# Substitutions in a minibinder against a RES family NAD+ phosphorylase

The target is a RES family NAD+ phosphorylase from Chromatiaceae, possibly a single domain of the full protein.

Target sequence: MTIPPPPAGGHHKLRLLRVPAGHAWYRVSHRRYGSALHFSKGSHARWNDPHGDYGVLYLADRPETAFAETFGHGLMKRLPPAADKFIMLIELQERHLYRIRSVRDLTIALFHGPGIPALNLDARLLTTLNYQCSQAWARWTCEAPAAPAAPDGLRYSSRALPGEGINTALFDRCRDALTEEDLGALDIWHSDTEDLDIFDILDTQGWGLV

Its binding site combines exposed hydrophobic side chains with a cluster of aspartates, and a 66-residue minibinder meets it with two helices.

Starting binder sequence: SELKRRLHPAILQGMRALQQFFGDVREAVGGDEQQEEVDRVAFEVLKESYAAMRDLADRLERRAEQ

Predicted starting complex, target first:
Amino acid sequence: MTIPPPPAGGHHKLRLLRVPAGHAWYRVSHRRYGSALHFSKGSHARWNDPHGDYGVLYLADRPETAFAETFGHGLMKRLPPAADKFIMLIELQERHLYRIRSVRDLTIALFHGPGIPALNLDARLLTTLNYQCSQAWARWTCEAPAAPAAPDGLRYSSRALPGEGINTALFDRCRDALTEEDLGALDIWHSDTEDLDIFDILDTQGWGLV
Amino acid sequence: SELKRRLHPAILQGMRALQQFFGDVREAVGGDEQQEEVDRVAFEVLKESYAAMRDLADRLERRAEQ
């Protein structure tokens, strides 16, 4: 059975979360871009607008999730299960970890946990490789009327770090509310809030370094 | 864990030094086939060196805890 398309209305069924100003998200971005605040367009990303009217910024709940989203997807297509895997030091040197915060409260639609059955959907929306379905639901969410505020984005489970990682896709209507902090190149990165650095991430996600 | 974290900068320096060495060798040999051989050897040496440095850090931490 295919994933159903969104209805013409029914936005009151969205489960919404208020994310307070100052909440932190994380994103890995190549240093050549000079910034992590790149709102994506086109058919290649799960929640992008199928009409191309707005862009979407993809953020992770923590550095481990951001790392997995950057490096985990591509290599799994090329490697046998449980095979040894390696990342080049240059890949870590060229990519920086950014912390993203909003200067205002944001309204985020829940596309994980109870937010999925609330829409009569199941996990296939989050795992399908047919992005046309998920993009239609993202646009439907972005079009929700203000009550009192329209959703600024949606929150969903990471496929790269399942069970633990939580991602947020932000619509570009909130672009002017976002700030970024460059936490530095991944190879030298360490947390300023917990006992965690790049070597912990490599160890726990099974990466050797070359 | 604290000892291992103090060793992480040294591991990075060791990896950078090895990569610099292989980069210099790669430039010196000049030919496509020779550069490919350098790259193949570099991969194996870097892989083994990283594993050994991480293992050393783990062993030192276990001794410090005894």
């Amino acid at each position: 059975m295919t994933i159903p398309p969104p209805p013409a209305g029914g936005h009151h069924k969205l489960r919404l979360l208020r994310v307070p100003a100052g909440h932190a998200w994380y994103r890995v971005s190549h240093r050549r871009y000079g910034s992590a605040l790149h709102f994506s367009k086109g058919s290649h990303a799960r929640w992008n607008d199928p009409h191309g009217d707005y862009g979407v910024l993809y953020l992770a709940d923590r550095p481990e999730t951001a790392f997995a989203e950057t490096f985990g997807h591509g290599l799994m297509k090329r490697l046998p299960p449980a095979a040894d895997k390696f990342i080049m030091l240059i890949e870590l040197q060229e990519r920086h970890l950014y912390r993203i915060r909003s200067v205002r409260d944001l309204t985020i639609a829940l596309f994980h946990g109870p937010g999925i059955p609330a829409l009569n959907l199941d996990a296939r929306l989050l795992t399908t490789l047919n992005y046309q379905c998920s993009q239609a639901w993202a646009r439907w969410t972005c079009e929700a009327p203000a009550a009192p505020a329209a959703p600024d984005g949606l929150r969903y489970s990471s496929r790269a770090l399942p069970g633990e990682g939580i991602n947020t896709a932000l619509f570009d209507r909130c672009r002017d509310a976002l700030t970024e902090e460059d936490l530095g190149a991944l190879d030298i990165w360490h947390s300023d809030t917990e006992d965690l650095d790049i070597f912990d991430i490599l160890d726990t996600q099974g990466w050797g370094l070359v | 864990s604290e000892l291992k974290r103090r060793l992480h900068p040294a591991i990075l320096q060791g990896m950078r030094a090895l990569q610099q060495f292989f980069g210099d060798v790669r430039e010196a040999v000049g030919g496509d086939e020779q550069q490919e051989e350098v790259d193949r050897v570099a991969f194996e040496v870097l892989k083994e060196s990283y594993a050994a440095m991480r293992d050393l850090a783990d062993r030192l931490e276990r001794r410090a805890e005894q």

Target residues F86, L89, I188, F199, L209 and V210 supply the nonpolar surface, while D187, D195, D197, D200 and D203 supply the negative charge. All structures and binding outcomes described here are computed rather than measured. Each candidate is built on, and compared with, the best design so far, called the template. Substitutions always refer to the binder.

## 1. R54->P

Binder R54, in helix 2, lies against target F199 and forms a salt bridge with target D203. Changing it to proline greatly decreases predicted affinity, and the template is retained.

The variant cannot be placed reliably on the target. Proline removes the positive charge and lacks the backbone NH that a helix uses for hydrogen bonding, so both effects may contribute.

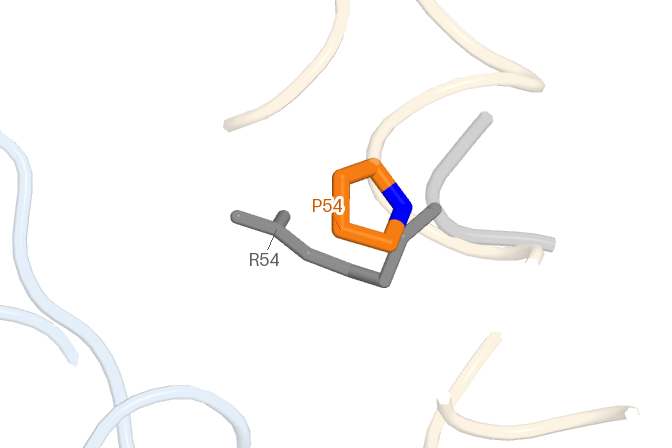
Close-up of R54->P with the old binder laid onto the new pose, the old side chain gray and the new one orange; target residues, blue in close-ups, are too distant to appear. The close-ups each come from a single predicted structure, whose polar contacts are dashed; the description keeps to bonds found in a majority of the models.

## 2. Q19->V

Binder Q19, in helix 1, only grazes target L89. The model suggests that Q19->V leaves affinity lower than before, so glutamine stays.

No dependable binding arrangement emerges. The marginal original contact does little to explain this, although valine's branching near the backbone and lack of a polar tip may make it a poor replacement.

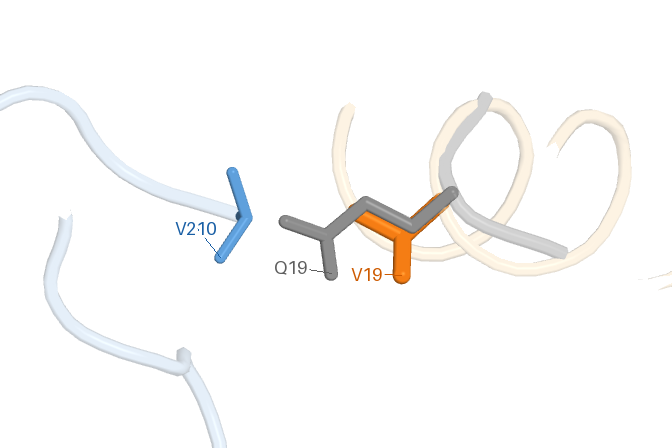
Q19->V beside target V210, with the old binder laid onto the new pose.

## 3. R54->A

Alanine replaces the helix 2 arginine that contacts target F199 and D203. With this substitution, recognition of the target is predicted to deteriorate sharply, and the template stands.

The binder's position becomes uncertain. Since alanine suits helices well, the loss of the long, positive side chain is a likelier common cause for this result and the proline result than helix disruption.

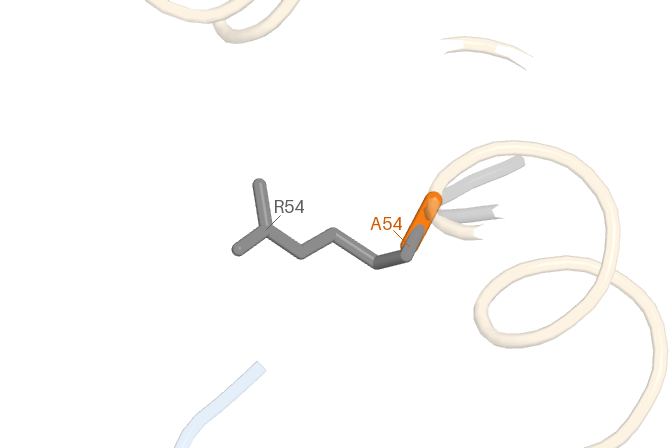
R54->A with the old binder laid onto the new pose and no target residue near enough to draw.

## 4. R5->M and I11->F

Both positions are in helix 1. Binder R5 forms salt bridges with target D195, D197 and D200, and also rests against D195 and hydrogen-bonds to its backbone. Binder I11 touches target F199. The pair ranks as a heavy loss for predicted binding and is dropped.

No well-defined complex results. Methionine gives up charge pairing, and phenylalanine may crowd target F199, but the effects cannot be separated.

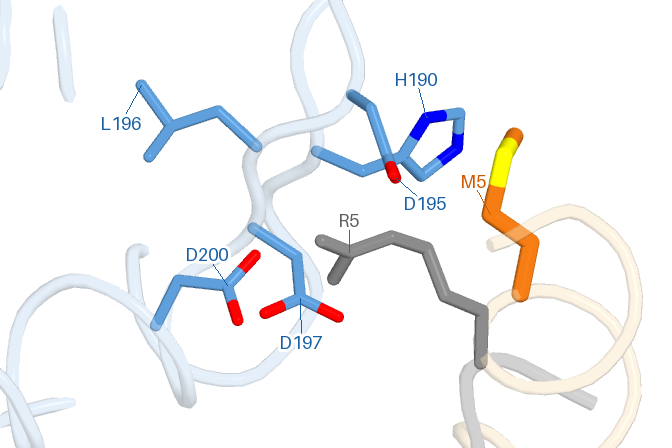
R5->M with target H190, D195, L196, D197 and D200.

## 5. R54->K

Lysine takes the place of binder R54, which leans on target F199 and pairs with target D203. This variant appears, in the prediction, to bind more strongly than the template, and it becomes the new template.

K54 keeps the salt bridge but not the packing against F199. Elsewhere, the binder S1 backbone gains a hydrogen bond to target D195, binder K4 pairs with target D200, and binder H8 settles against target D197, while binder R5 loses its packing with D195. Lysine plausibly preserves the useful charge while letting helix 1 sit more favorably.

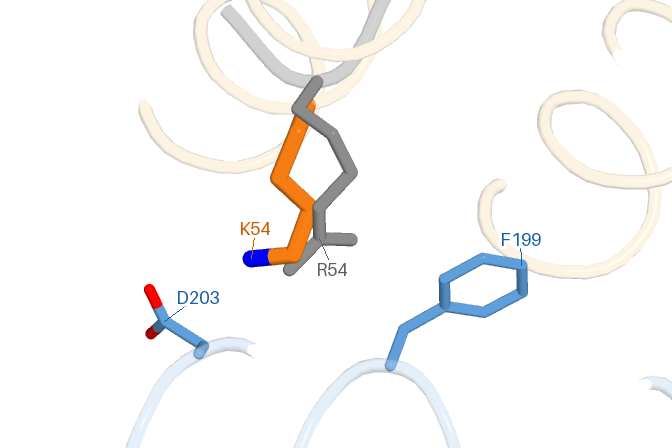
R54->K with target F199 and D203.

## 6. S1->N

Binder S1, in the N-terminal loop, hydrogen-bonds through its backbone to target D195. The change to asparagine decreases computed affinity and is not kept.

N1 makes no persistent contact, and the salt bridge from binder K4 to target D200 also disappears. A side chain can influence a backbone contact, and the larger asparagine may shift the terminus away from these aspartates.

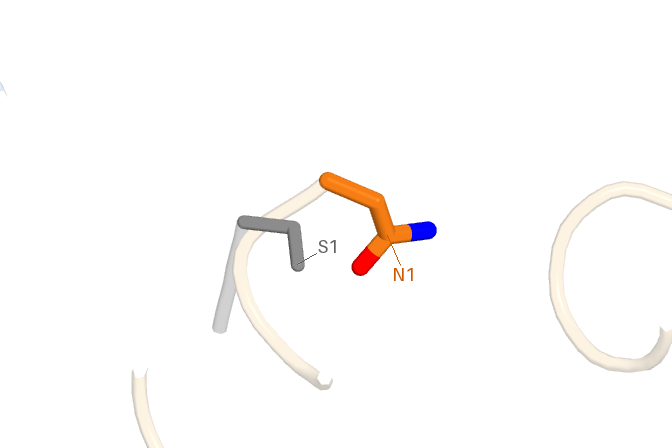
S1->N with the old binder laid onto the new pose and no target residue in drawing range.

## 7. R16->S

Binder R16, in helix 1, forms a salt bridge with target D187. Modelling indicates that R16->S leaves affinity lower than before, so arginine remains.

S16 only brushes target L89 and Q93. Nearby, binder Q19 trades its hydrogen bond to target Q93 for one to the backbone of target V210. Short, neutral serine cannot replace the ion pair, which probably accounts for the decline.

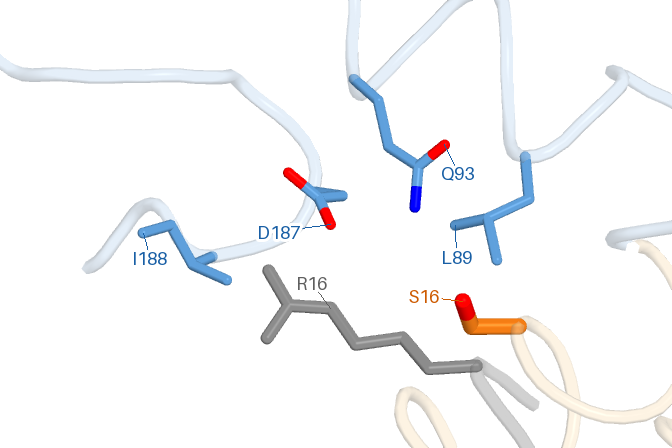
R16->S with target L89, Q93, D187 and I188.

## 8. Q19->M

In the current template, binder Q19 rests on target L89 and hydrogen-bonds to target Q93. Should methionine replace it, recognition is expected to deteriorate severely. The candidate is set aside.

The prediction finds no convincing placement. Methionine has comparable reach but no amide, which suggests that length alone is insufficient and that polar contact matters here.

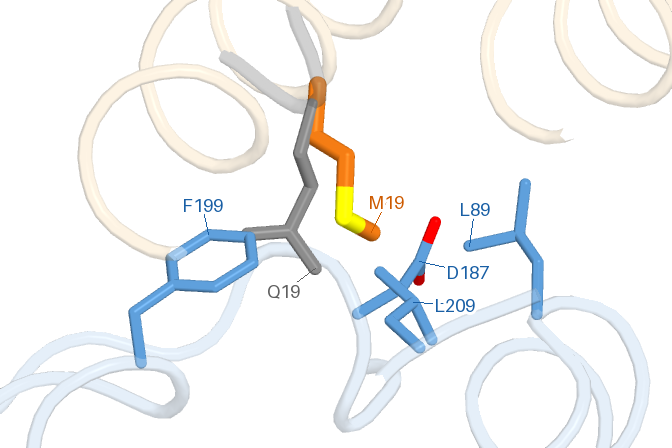
Q19->M with target L89, D187, F199 and L209, the old binder laid onto the new pose.

## 9. R16->E

Glutamate reverses the charge of binder R16, the salt-bridge partner of target D187. This counts as a major setback for predicted binding, and the template is unchanged.

The complex is no longer well defined. Glutamate would face another carboxylate, and turning attraction into repulsion could explain why it fares worse than serine.

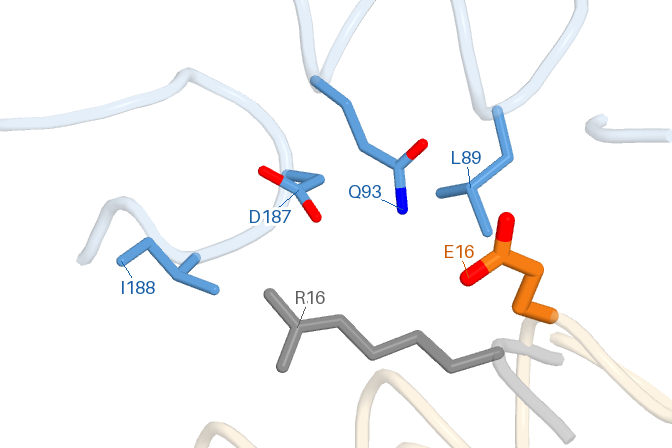
R16->E with target L89, Q93, D187 and I188.

## 10. K4->V

Binder K4, early in helix 1, forms salt bridges with target D195 and D200, hydrogen-bonds to the D195 backbone and lies along D200. As modelled, the valine variant seems to bind far less strongly than the template, and it is discarded.

Its position on the target is unresolved. Valine has neither the reach nor the ammonium group of lysine, so it probably leaves this end of the helix poorly anchored.

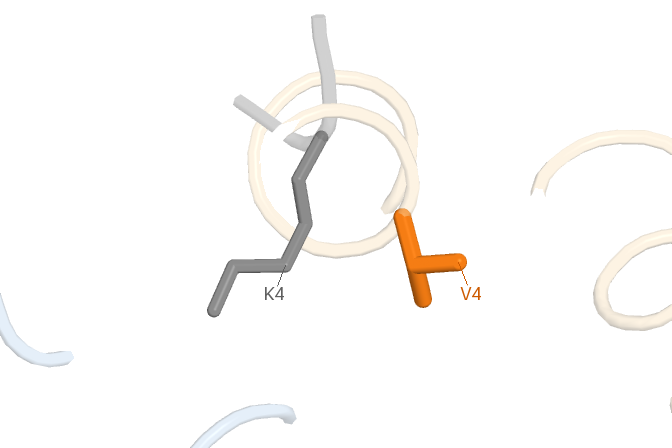
K4->V with the old binder laid onto the new pose and no target residue close enough to show.

## 11. S1->H and K4->Y

This candidate alters binder S1, whose backbone bonds to target D195, and binder K4, which pairs with target D195 and D200. Together the changes greatly decrease predicted affinity, and neither is carried forward.

No trustworthy arrangement is obtained. Losing the lysine charge is a plausible cause, as with valine, but position 1 is also sensitive and neither substitution is tested alone.

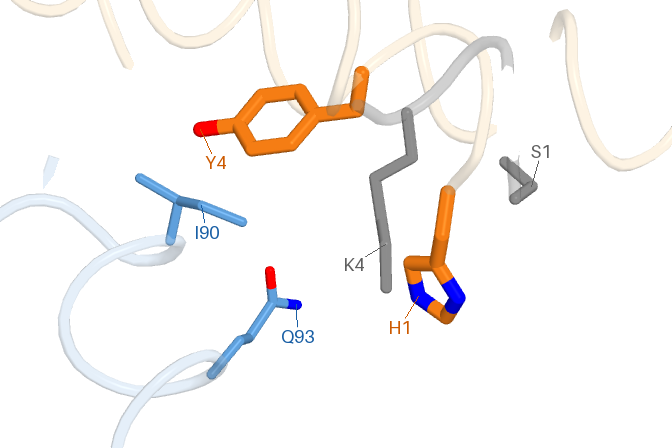
K4->Y and S1->H with target I90 and Q93, the old binder laid onto the new pose.

## 12. R5->K and L46->K

Binder R5 now only skims target D195, L196 and D197, while binder L46, in helix 2, sits against target V210. The model suggests that lysine at both positions leaves affinity much higher than before. This candidate becomes the template.

K5 forms salt bridges with target D195 and D200, rests on D195 and hydrogen-bonds to its backbone. K46 maintains the V210 contact. Binder S1 loses its bond to D195 and binder K4 its bridge to D200, while an unfavorable approach of binder D58 to target D203 is relieved. The visible changes center on position 5, but this candidate alone cannot assign credit.

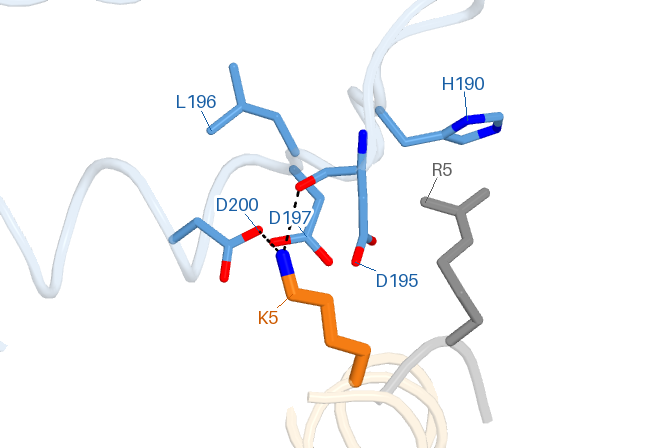
R5->K with target H190, D195, L196, D197 and D200.

## 13. K5->R

Binder K5, engaged with target D195 and D200, reverts to arginine while K46 stays. With this reversal, recognition is predicted to improve, and the candidate becomes the template.

R5 makes only glancing contact with D195, but binder S1 regains its backbone bond to that residue, and binder K4 gains a salt bridge and a hydrogen bond to it. Arginine may leave these neighbors better access.

This design differs from candidate 5 only by L46->K, which isolates that substitution as beneficial. The contacts do not explain why, since both residues touch target V210, though added positive charge may suit the acidic site.

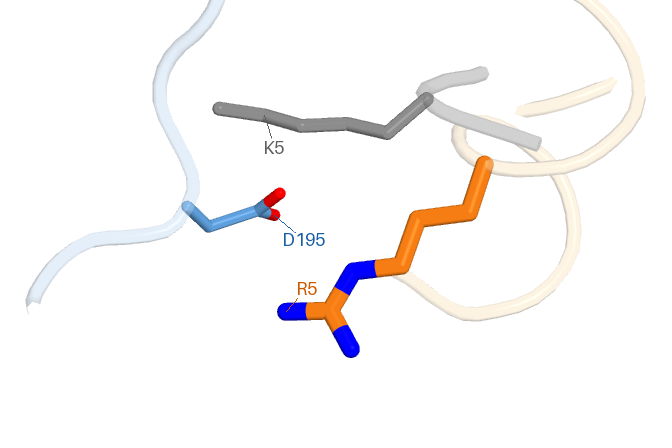
K5->R beside target D195, with the old binder laid onto the new pose.

## 14. H8->L and K54->E

Binder H8, in helix 1, hydrogen-bonds to target D197 and lies against D197 and F199. Binder K54 now has only slight contact with target F199 and D203. The combination is a substantial loss for predicted binding and is rejected.

L8 retains only the F199 contact, and E54 puts a negative charge near D203. Binder S1 and K4 also lose their bonds to target D195. The missing histidine hydrogen bond and the new repulsion may both contribute.

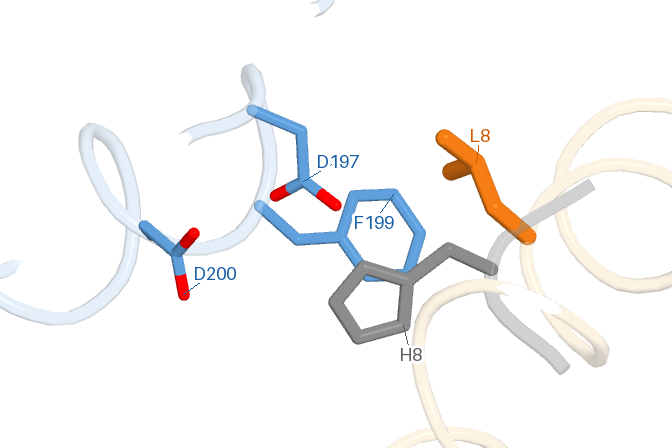
H8->L with target D197, F199 and D200.

## 15. K54->L

Leucine replaces binder K54, which lightly contacts target F199 and D203. The computed result is weaker binding than the template's, so lysine is retained.

L54 finds no lasting partner. Binder R5 gains a salt bridge to target D200, but binder S1 and K4 lose their bonds to target D195. Taken with the other variants here, this suggests that positive charge near D203 helps even without a steady salt bridge.

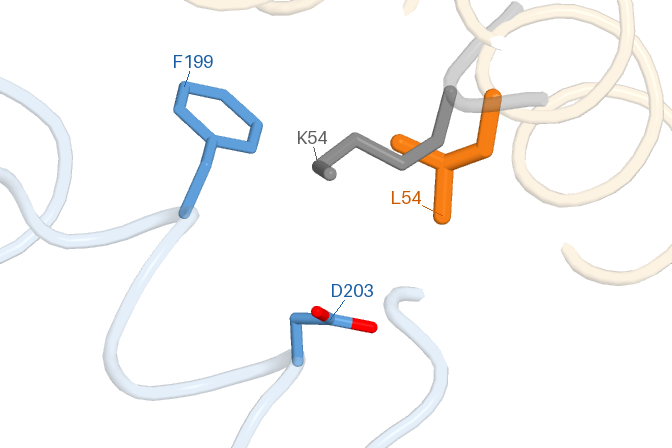
K54->L with target F199 and D203.

## 16. L12->I and Y50->F

Binder L12, in helix 1, nestles against target D187, I188 and F199. Binder Y50, in helix 2, covers target F199, G208 and L209. The paired change markedly decreases modelled affinity and is not adopted.

F50 keeps the tyrosine's contacts, whereas I12 only grazes target L89, D187 and L209. Binder K4 loses its bonds to target D195, although binder K54 regains its bridge to target D203 and binder D58 no longer sits close to that residue. Isoleucine's different branching may loosen the packing, but a role for the tyrosine hydroxyl cannot be excluded.

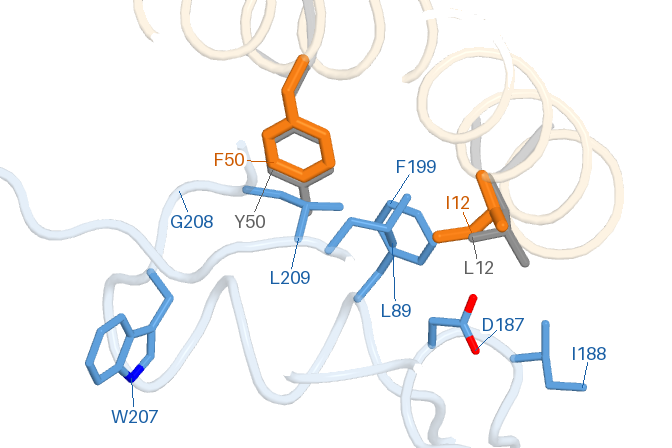
Y50->F and L12->I with target L89, D187, I188, F199, W207, G208 and L209.

## 17. Q19->N

Asparagine shortens binder Q19, which contacts target L89 and hydrogen-bonds to target Q93, by one methylene group. The model puts affinity lower than before, and the template is kept.

N19 scarcely reaches L89 and lacks the Q93 bond, while binder L12 exchanges contact with target I188 for L89. Together with valine and methionine, this suggests that the position needs both glutamine's length and its amide.

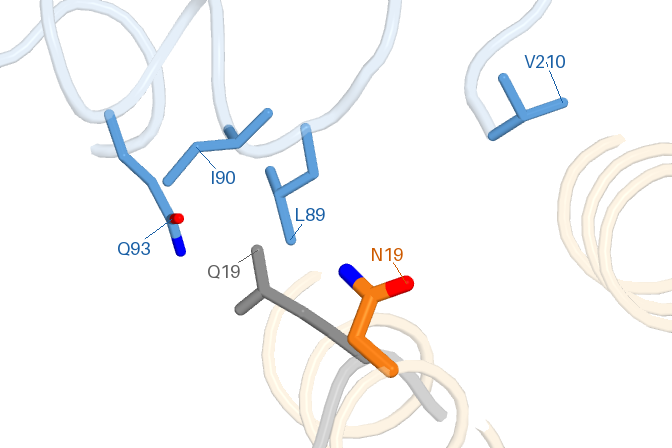
Q19->N with target L89, I90, Q93 and V210.

## Final design and target preferences

Candidate 13 is the best design overall, carrying L46->K and R54->K relative to the start. Its interface is confidently modelled, and its predicted binding is far better than that of the starting design.

Final binder sequence: SELKRRLHPAILQGMRALQQFFGDVREAVGGDEQQEEVDRVAFEVKKESYAAMKDLADRLERRAEQ

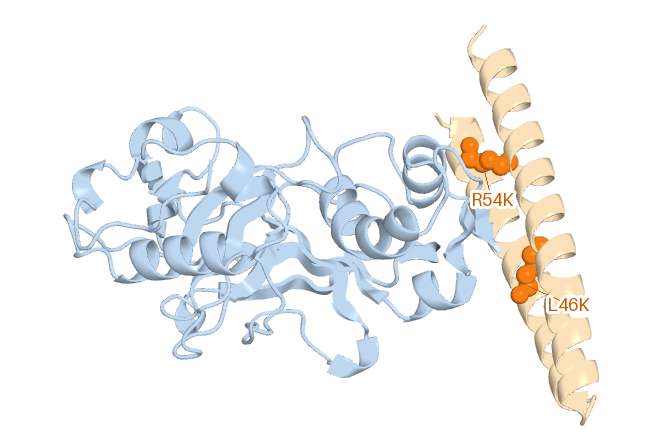
The whole final complex, with the target pale blue, the binder pale orange and the side chains that differ from the start as orange spheres.

The predictions favor a nonpolar center bordered by positive and hydrogen-bonding side chains. Binder I11, L12 and Y50 gather around target F199, binder M15 covers target L209 and V210, and binder F43 and K47 meet target F86. Support for these positions comes from modelled contacts and, for I11, L12 and Y50, paired substitutions, so their individual requirements remain uncertain.

Around that center, the favored binder residues are K4 facing target D195 and D200, R16 facing target D187, K54 near target D203 and K46 beside target V210. Hydrogen bonds from binder S1, H8 and Q19 reach target D195, D197 and Q93, respectively. Arginine is preferred to lysine at binder position 5 despite making less direct contact, so a residue is best judged together with its neighbors.

The predictions disfavor removing or reversing positive charges that face the aspartates, placing proline in helix 2, enlarging binder S1, and shortening binder Q19 or making it nonpolar. Even conservative exchanges in the nonpolar center can carry a large predicted cost.